# Designing a minibinder for a DUF469 domain-containing protein

The target is a DUF469 domain-containing protein from Pseudomonadota.

Target sequence: MTTQRSRRLRKKLRVDEFQEMGFDFSVELKQPLDESQADALVDAFLDEVVIPRGLEFGGWINGGFICKAGRGSATDADREAVADWFKARAEVSDANVSPLVDAWH

Starting binder sequence: QPPEYIRYTIYVEEEGDTLNVRIEDEDGEVIATLENVTFSEFRQYLRSLGYPRISLPRDPETGRFYILRYAQ

All structures and effects on binding described here are computational predictions, not measurements.

## Strand 4 and the preceding loop

Round 1 introduces Tyr66His in strand 4 of the binder. The variant's affinity is estimated to be higher than that of the starting design, and it becomes the current lead. Both residues rest against target Val42 and Trp60 and pair with the backbone of target Gly59. Tyrosine's hydrogen bond to target Asp39 disappears, so it seems dispensable, but the contacts do not explain the gain.

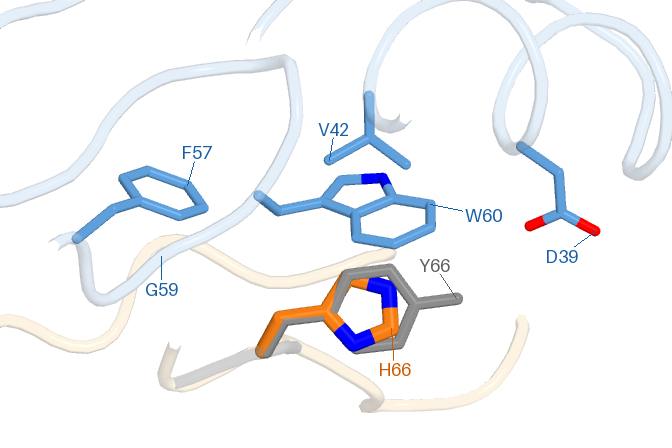
Tyr66His, with the old side chain in gray, the new one in orange, and target Asp39, Val42, Gly59 and Trp60 in blue. Dashes in these pictures mark polar contacts in a single prediction; only those that persist from model to model count as bonds in the text.

Round 2 combines the loop mutations Arg53Ser and Arg58Lys. Next to the current lead, this variant is predicted to bind far worse. Ser53 still touches target Phe65 but lacks arginine's salt bridge to target Asp24 and hydrogen bond to the target Asp102 backbone. Position 58 trades a backbone hydrogen bond to target Asn62 for a glancing contact. Either mutation could be responsible.

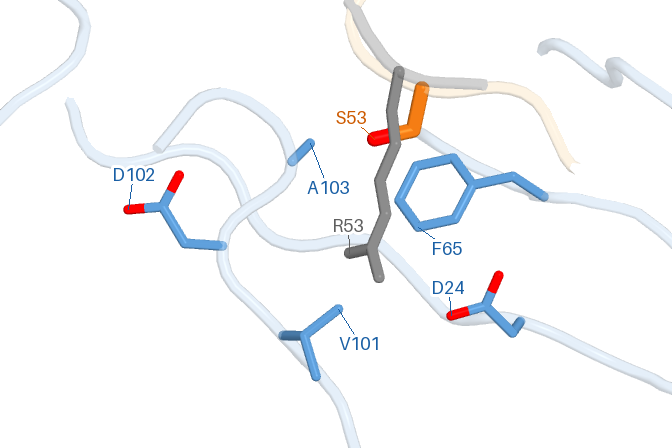
Arg53Ser beside target Asp24, Phe65 and Asp102.

Round 3 tests Arg58Trp. Of the variant and the current lead, the lead is expected to be the better binder. Tryptophan only grazes target Trp60 and Asn62, which probably fails to repay the lost backbone hydrogen bond to Asn62.

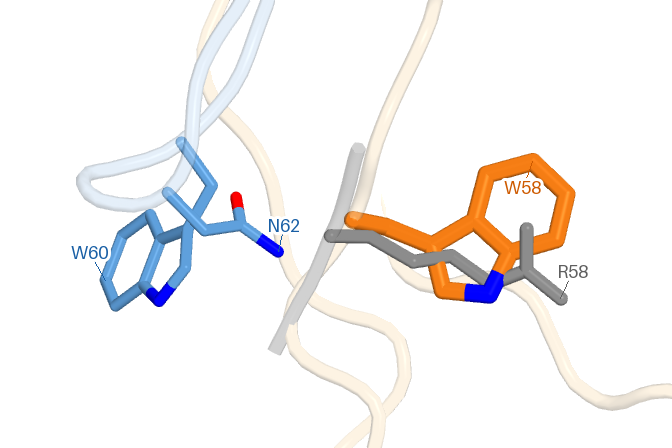
Arg58Trp near target Trp60 and Asn62.

Round 4 makes Tyr51Phe and Ile54Arg in the same loop. Together they leave the binder's modelled hold on the target far tighter, and both join His66 in the current lead. Without a hydroxyl, Phe51 gives up a hydrogen bond to the target Gly58 backbone, but its packing extends from Gly58 to target Glu56, Phe57 and Phe65. Where Ile54 makes no lasting contact, Arg54 forms a salt bridge with target Asp24 and lies against target Phe65, taking over both roles from binder Arg53.

Nearby, binder Pro52 gains contact with target Phe65 and Cys67, while binder Arg47 loses its hydrogen bond to the target Trp104 backbone. Broader nonpolar packing and a better-placed charge are both plausible causes, and this round cannot separate them.

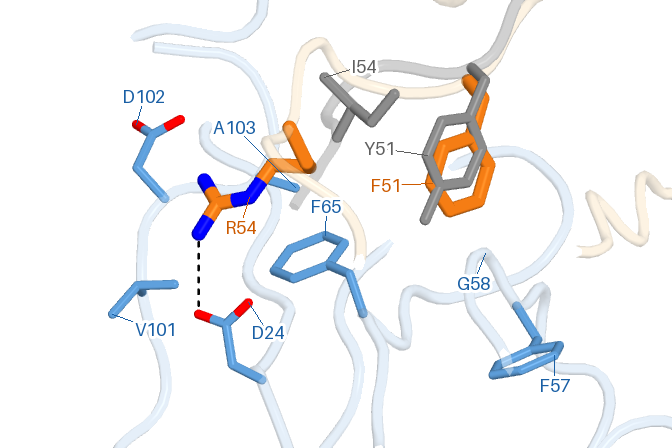
Tyr51Phe and Ile54Arg among target Asp24, Phe57, Gly58 and Phe65.

Round 5 examines Arg58Tyr, and the computed result is a large loss of binding relative to the current lead. The backbone bond to target Asn62 vanishes and the binder shifts. New contacts form, including binder Arg53 with target Trp104, but binder Phe51 leaves target Glu56, Phe57 and Gly58. Any of these residues could in principle make a backbone bond, so arginine may act indirectly, by supporting the loop's shape.

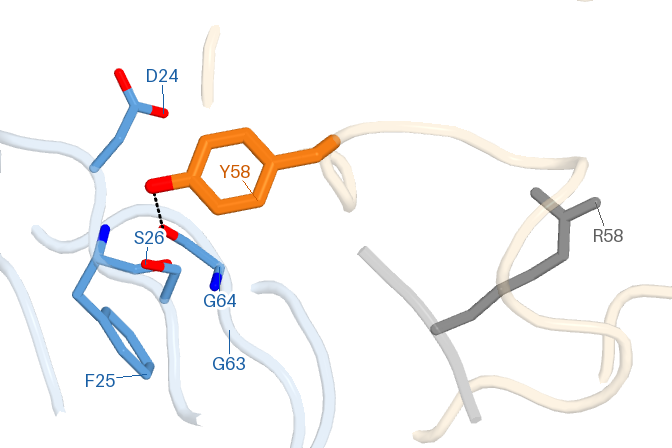
Arg58Tyr, with the old binder superimposed on the new pose near target Asp24, Phe25, Ser26, Gly63 and Gly64.

## Strand 4 and positions outside the interface

Round 6 pairs Gln1His at the amino terminus with Tyr70Glu in strand 4. If the binder acquires both, the complex is predicted to be far less stable than that of the current lead. In the lead, Gln1 has no persistent target contact, whereas Tyr70 lies against target Glu56 and Ala69 and makes a backbone hydrogen bond to Glu56. The variant cannot be placed reliably, so its contacts are unknown.

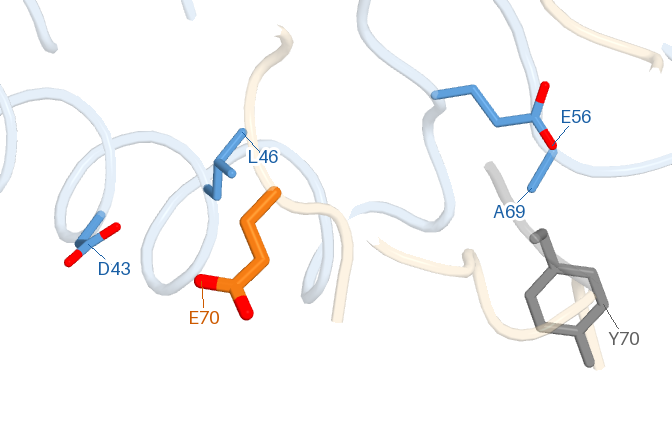
Tyr70Glu near target Glu56 and Ala69, with the variant superimposed on the earlier design's pose.

Round 7 places Glu24Leu in binder strand 2. Affinity is estimated to be close to that of the current lead, and the mutation is not kept. Neither side chain engages the target consistently, which fits the unchanged result.

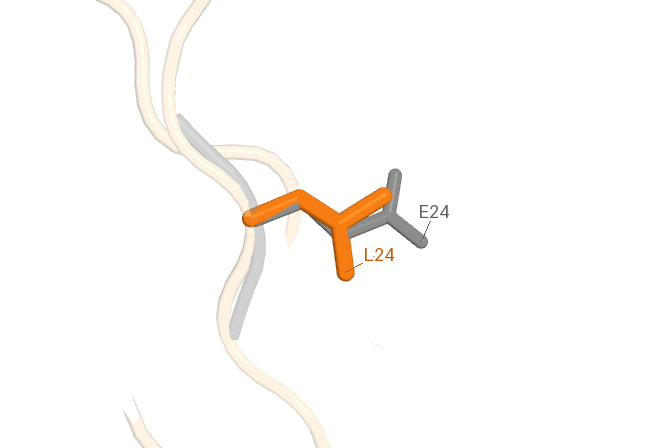
Glu24Leu, with no target residue close enough to be drawn.

Round 8 tests Tyr70Glu alone. Compared with the current lead, the variant is expected to bind far worse. Again no dependable pose emerges, so this mutation suffices to account for round 6. Glutamate removes an aromatic packing surface and would put a negative charge near target Glu56, where repulsion is likely.

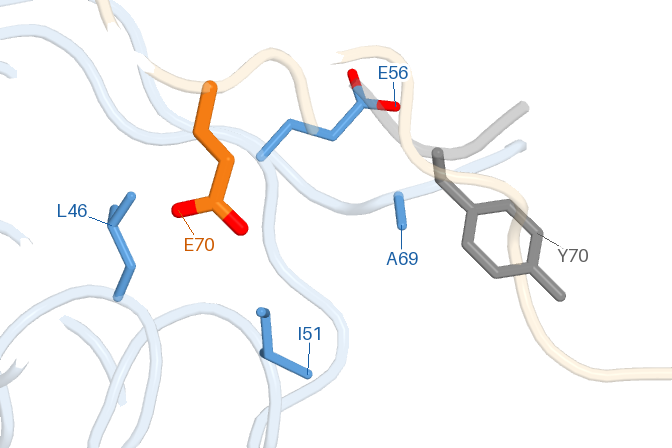
Tyr70Glu overlaid on the earlier design's pose, with target Leu46, Ile51, Glu56 and Ala69.

Round 9 introduces His66Val. Neither the variant nor the current lead is predicted to be the better binder, and histidine stays. Valine preserves the backbone pairing with target Gly59 and the contact with target Trp60, while exchanging target Val42 for Phe57. A ring thus appears unnecessary here.

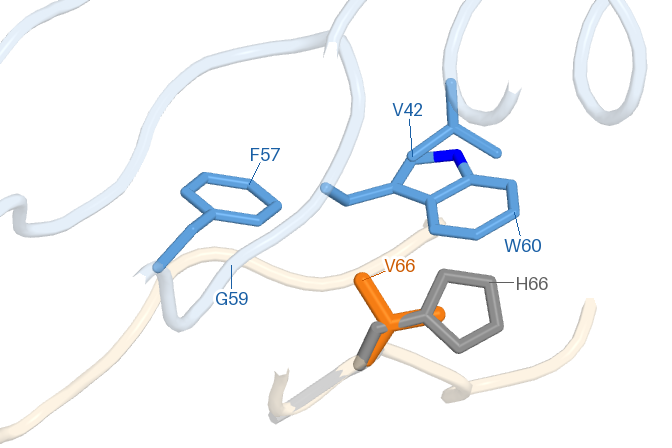
His66Val among target Val42, Phe57, Gly59 and Trp60.

Round 10 combines His66Val with Tyr70Glu. The pair leaves the computed hold on the target far looser than that of the current lead. The binder's placement is too uncertain to tell whether either position keeps its contacts. The single mutations point to Glu70 as the cause, with no rescue from valine.

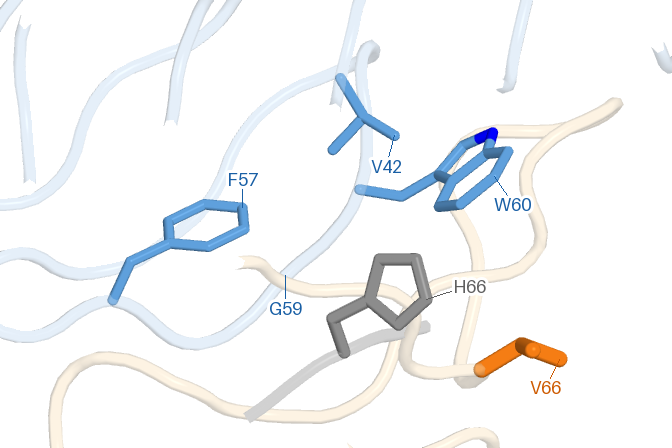
His66Val overlaid on the earlier design's pose, with target Val42, Phe57, Gly59 and Trp60.

## The surface around target Trp60

Round 11 examines Arg64Lys in strand 4, and the predicted result is binding on a par with the current lead, which keeps arginine. Both side chains form a salt bridge with target Asp39 and lean on target Trp60. A positive charge on a long aliphatic stem seems to suffice.

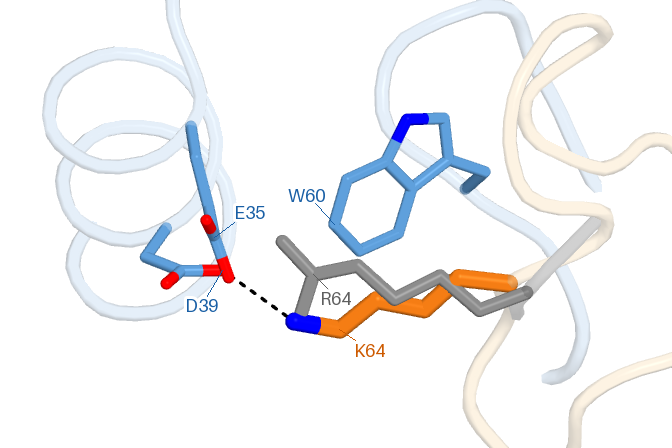
Arg64Lys beside target Glu35, Asp39 and Trp60.

Round 12 joins Arg58Tyr to Arg64Lys. With both, the complex is expected to be far less stable than that of the current lead. Position 58 loses its bond to target Asn62, while Lys64 bridges to target Glu35 instead of Asp39 and leaves Trp60. Binder Phe51 and His66 also lose some packing. Rounds 5 and 11 implicate Tyr58.

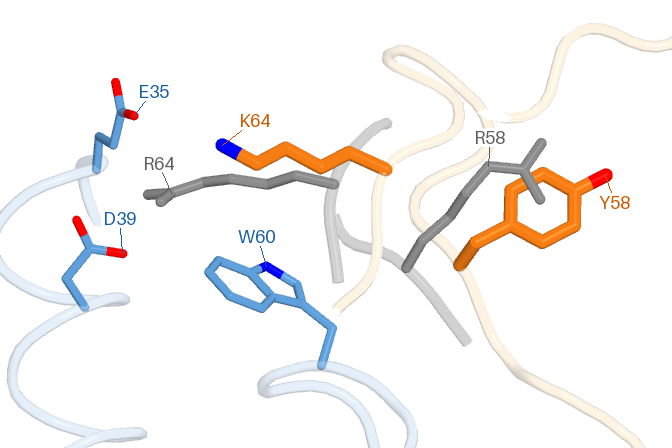
Arg64Lys and Arg58Tyr with target Glu35, Asp39 and Trp60.

Round 13 makes the loop mutation Pro57Asn. The variant's estimated affinity is lower than that of the current lead. Proline covers target Gly63 and Gly64, whereas asparagine reaches only Gly63. Binder Phe51 loses target Glu56 and binder Leu56 loses target Gly58, although binder Arg47 regains its bond to target Trp104. Proline's rigid ring may help seat the loop against the glycines.

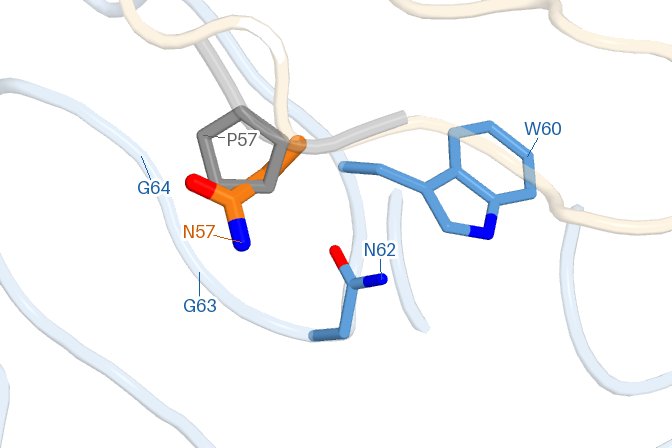
Pro57Asn beside target Trp60, Asn62, Gly63 and Gly64.

Round 14 combines Phe51Thr and Pro57Gly. Next to the current lead, the variant is modelled as binding far worse. The small, polar Thr51 retains none of phenylalanine's packing. Gly57 replaces proline's contacts with backbone hydrogen bonds to target Trp60 and Gly63, and binder Tyr5 no longer packs against target Leu55. Lost aromatic surface and a more flexible loop may both contribute.

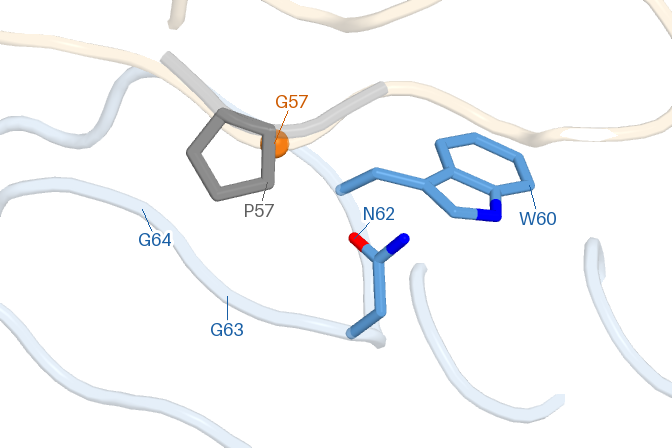
Pro57Gly with target Trp60, Asn62, Gly63 and Gly64.

Round 15 pairs Pro57Asn with the reversion His66Tyr. Between this variant and the current lead, the predicted better binder is the lead. Tyr66 recovers its hydrogen bond to target Asp39, but Asn57 again misses target Gly64, and binder Arg54 loses its salt bridge to target Asp24. The direction agrees with rounds 1 and 13.

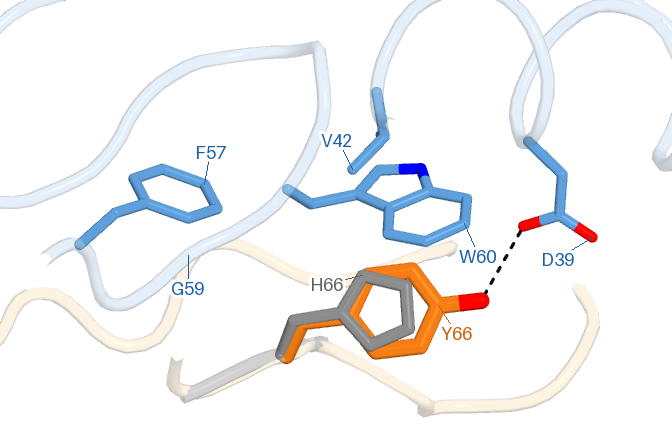
His66Tyr among target Asp39, Val42, Gly59 and Trp60.

Round 16 introduces His66Leu, which leaves the binder's predicted hold far looser than that of the current lead. Histidine sits against target Val42 and Trp60, but the leucine variant has no trustworthy pose to compare. Because valine is tolerated, neither loss of the ring nor added hydrophobicity explains the result. Side-chain shape may matter.

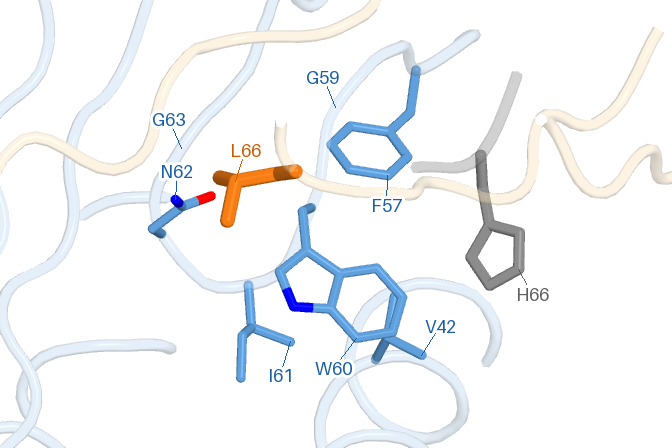
His66Leu superimposed on the earlier design's pose, near target Val42, Phe57, Gly59 and Trp60.

Round 17 examines Arg58Leu with Arg64Phe, and the result is a large computed loss of binding against the current lead. Leu58 loses the bond to target Asn62. Phe64 still touches target Trp60 but has no charge to pair with target Asp39. Binder Arg53 and Arg54 gain backbone bonds to target Ala103, while binder Phe51 leaves target Phe57 and Gly58. Neither mutation is tested alone, so their shares are unknown.

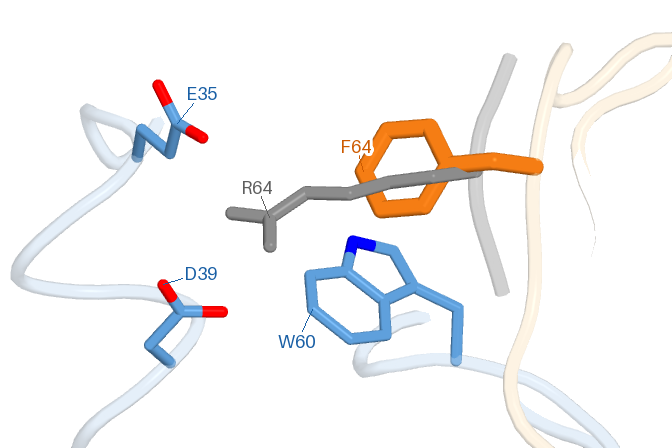
Arg64Phe beside target Glu35, Asp39 and Trp60.

Round 18 combines Pro57Asn and Tyr70Leu. With these mutations, the complex is expected to be less stable than that of the current lead. Asn57 again lacks contact with target Gly64. Leu70 keeps the backbone bond to target Glu56 and the contact with target Ala69, but no longer packs against Glu56. The outcome resembles Pro57Asn alone, suggesting that position 70 accepts leucine more readily than glutamate.

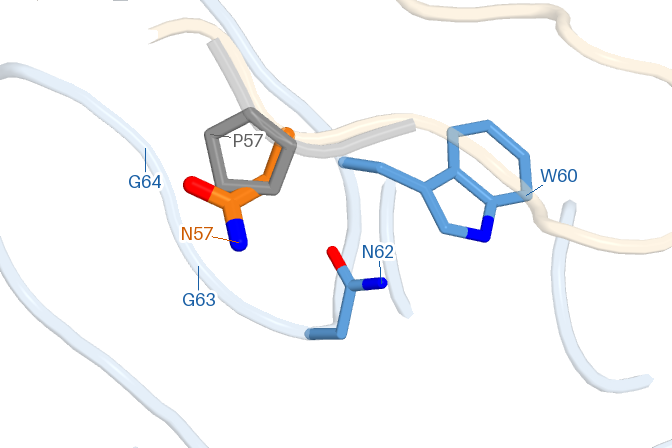
Pro57Asn near target Trp60, Asn62, Gly63 and Gly64.

## The interface as a whole

The best design is the lead from round 4, carrying Tyr66His, Tyr51Phe and Ile54Arg. It is predicted to bind far better than the starting design, with a confidently modelled interface.

Final binder sequence: QPPEYIRYTIYVEEEGDTLNVRIEDEDGEVIATLENVTFSEFRQYLRSLGFPRRSLPRDPETGRFHILRYAQ

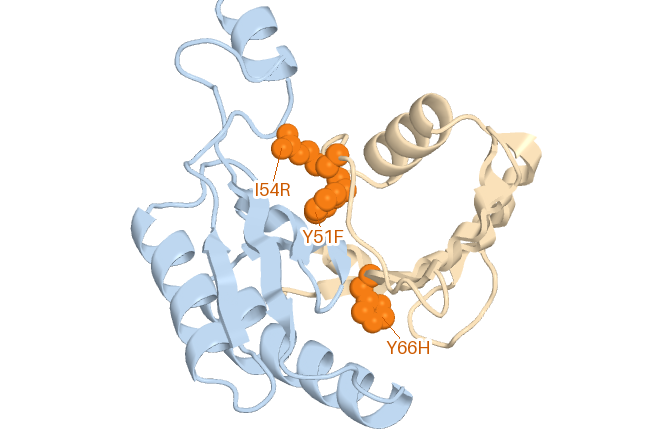
The final complex, with the target in pale blue, the binder in pale orange and the side chains that differ from the start as orange spheres.

The predictions favor a binder whose strand 4 pairs with the target backbone at Phe57 and Gly59. Along that strand, they favor arginine or lysine at 64 for target Asp39, histidine or valine at 66 against target Trp60, and tyrosine at 70 over target Glu56 and Ala69. Binder Leu68 and Tyr5 cover a nonpolar patch around target Ile51, and binder Arg7 pairs with target Asp43, though these positions are never varied.

In the binder's loop, the predictions favor the combination of a nonpolar aromatic Phe51 over target Gly58 and a positively charged Arg54 at target Asp24, along with the original Pro57 and Arg58. They disfavor glutamate at 70, leucine and to a lesser degree tyrosine at 66, asparagine at 57, and tryptophan or tyrosine at 58.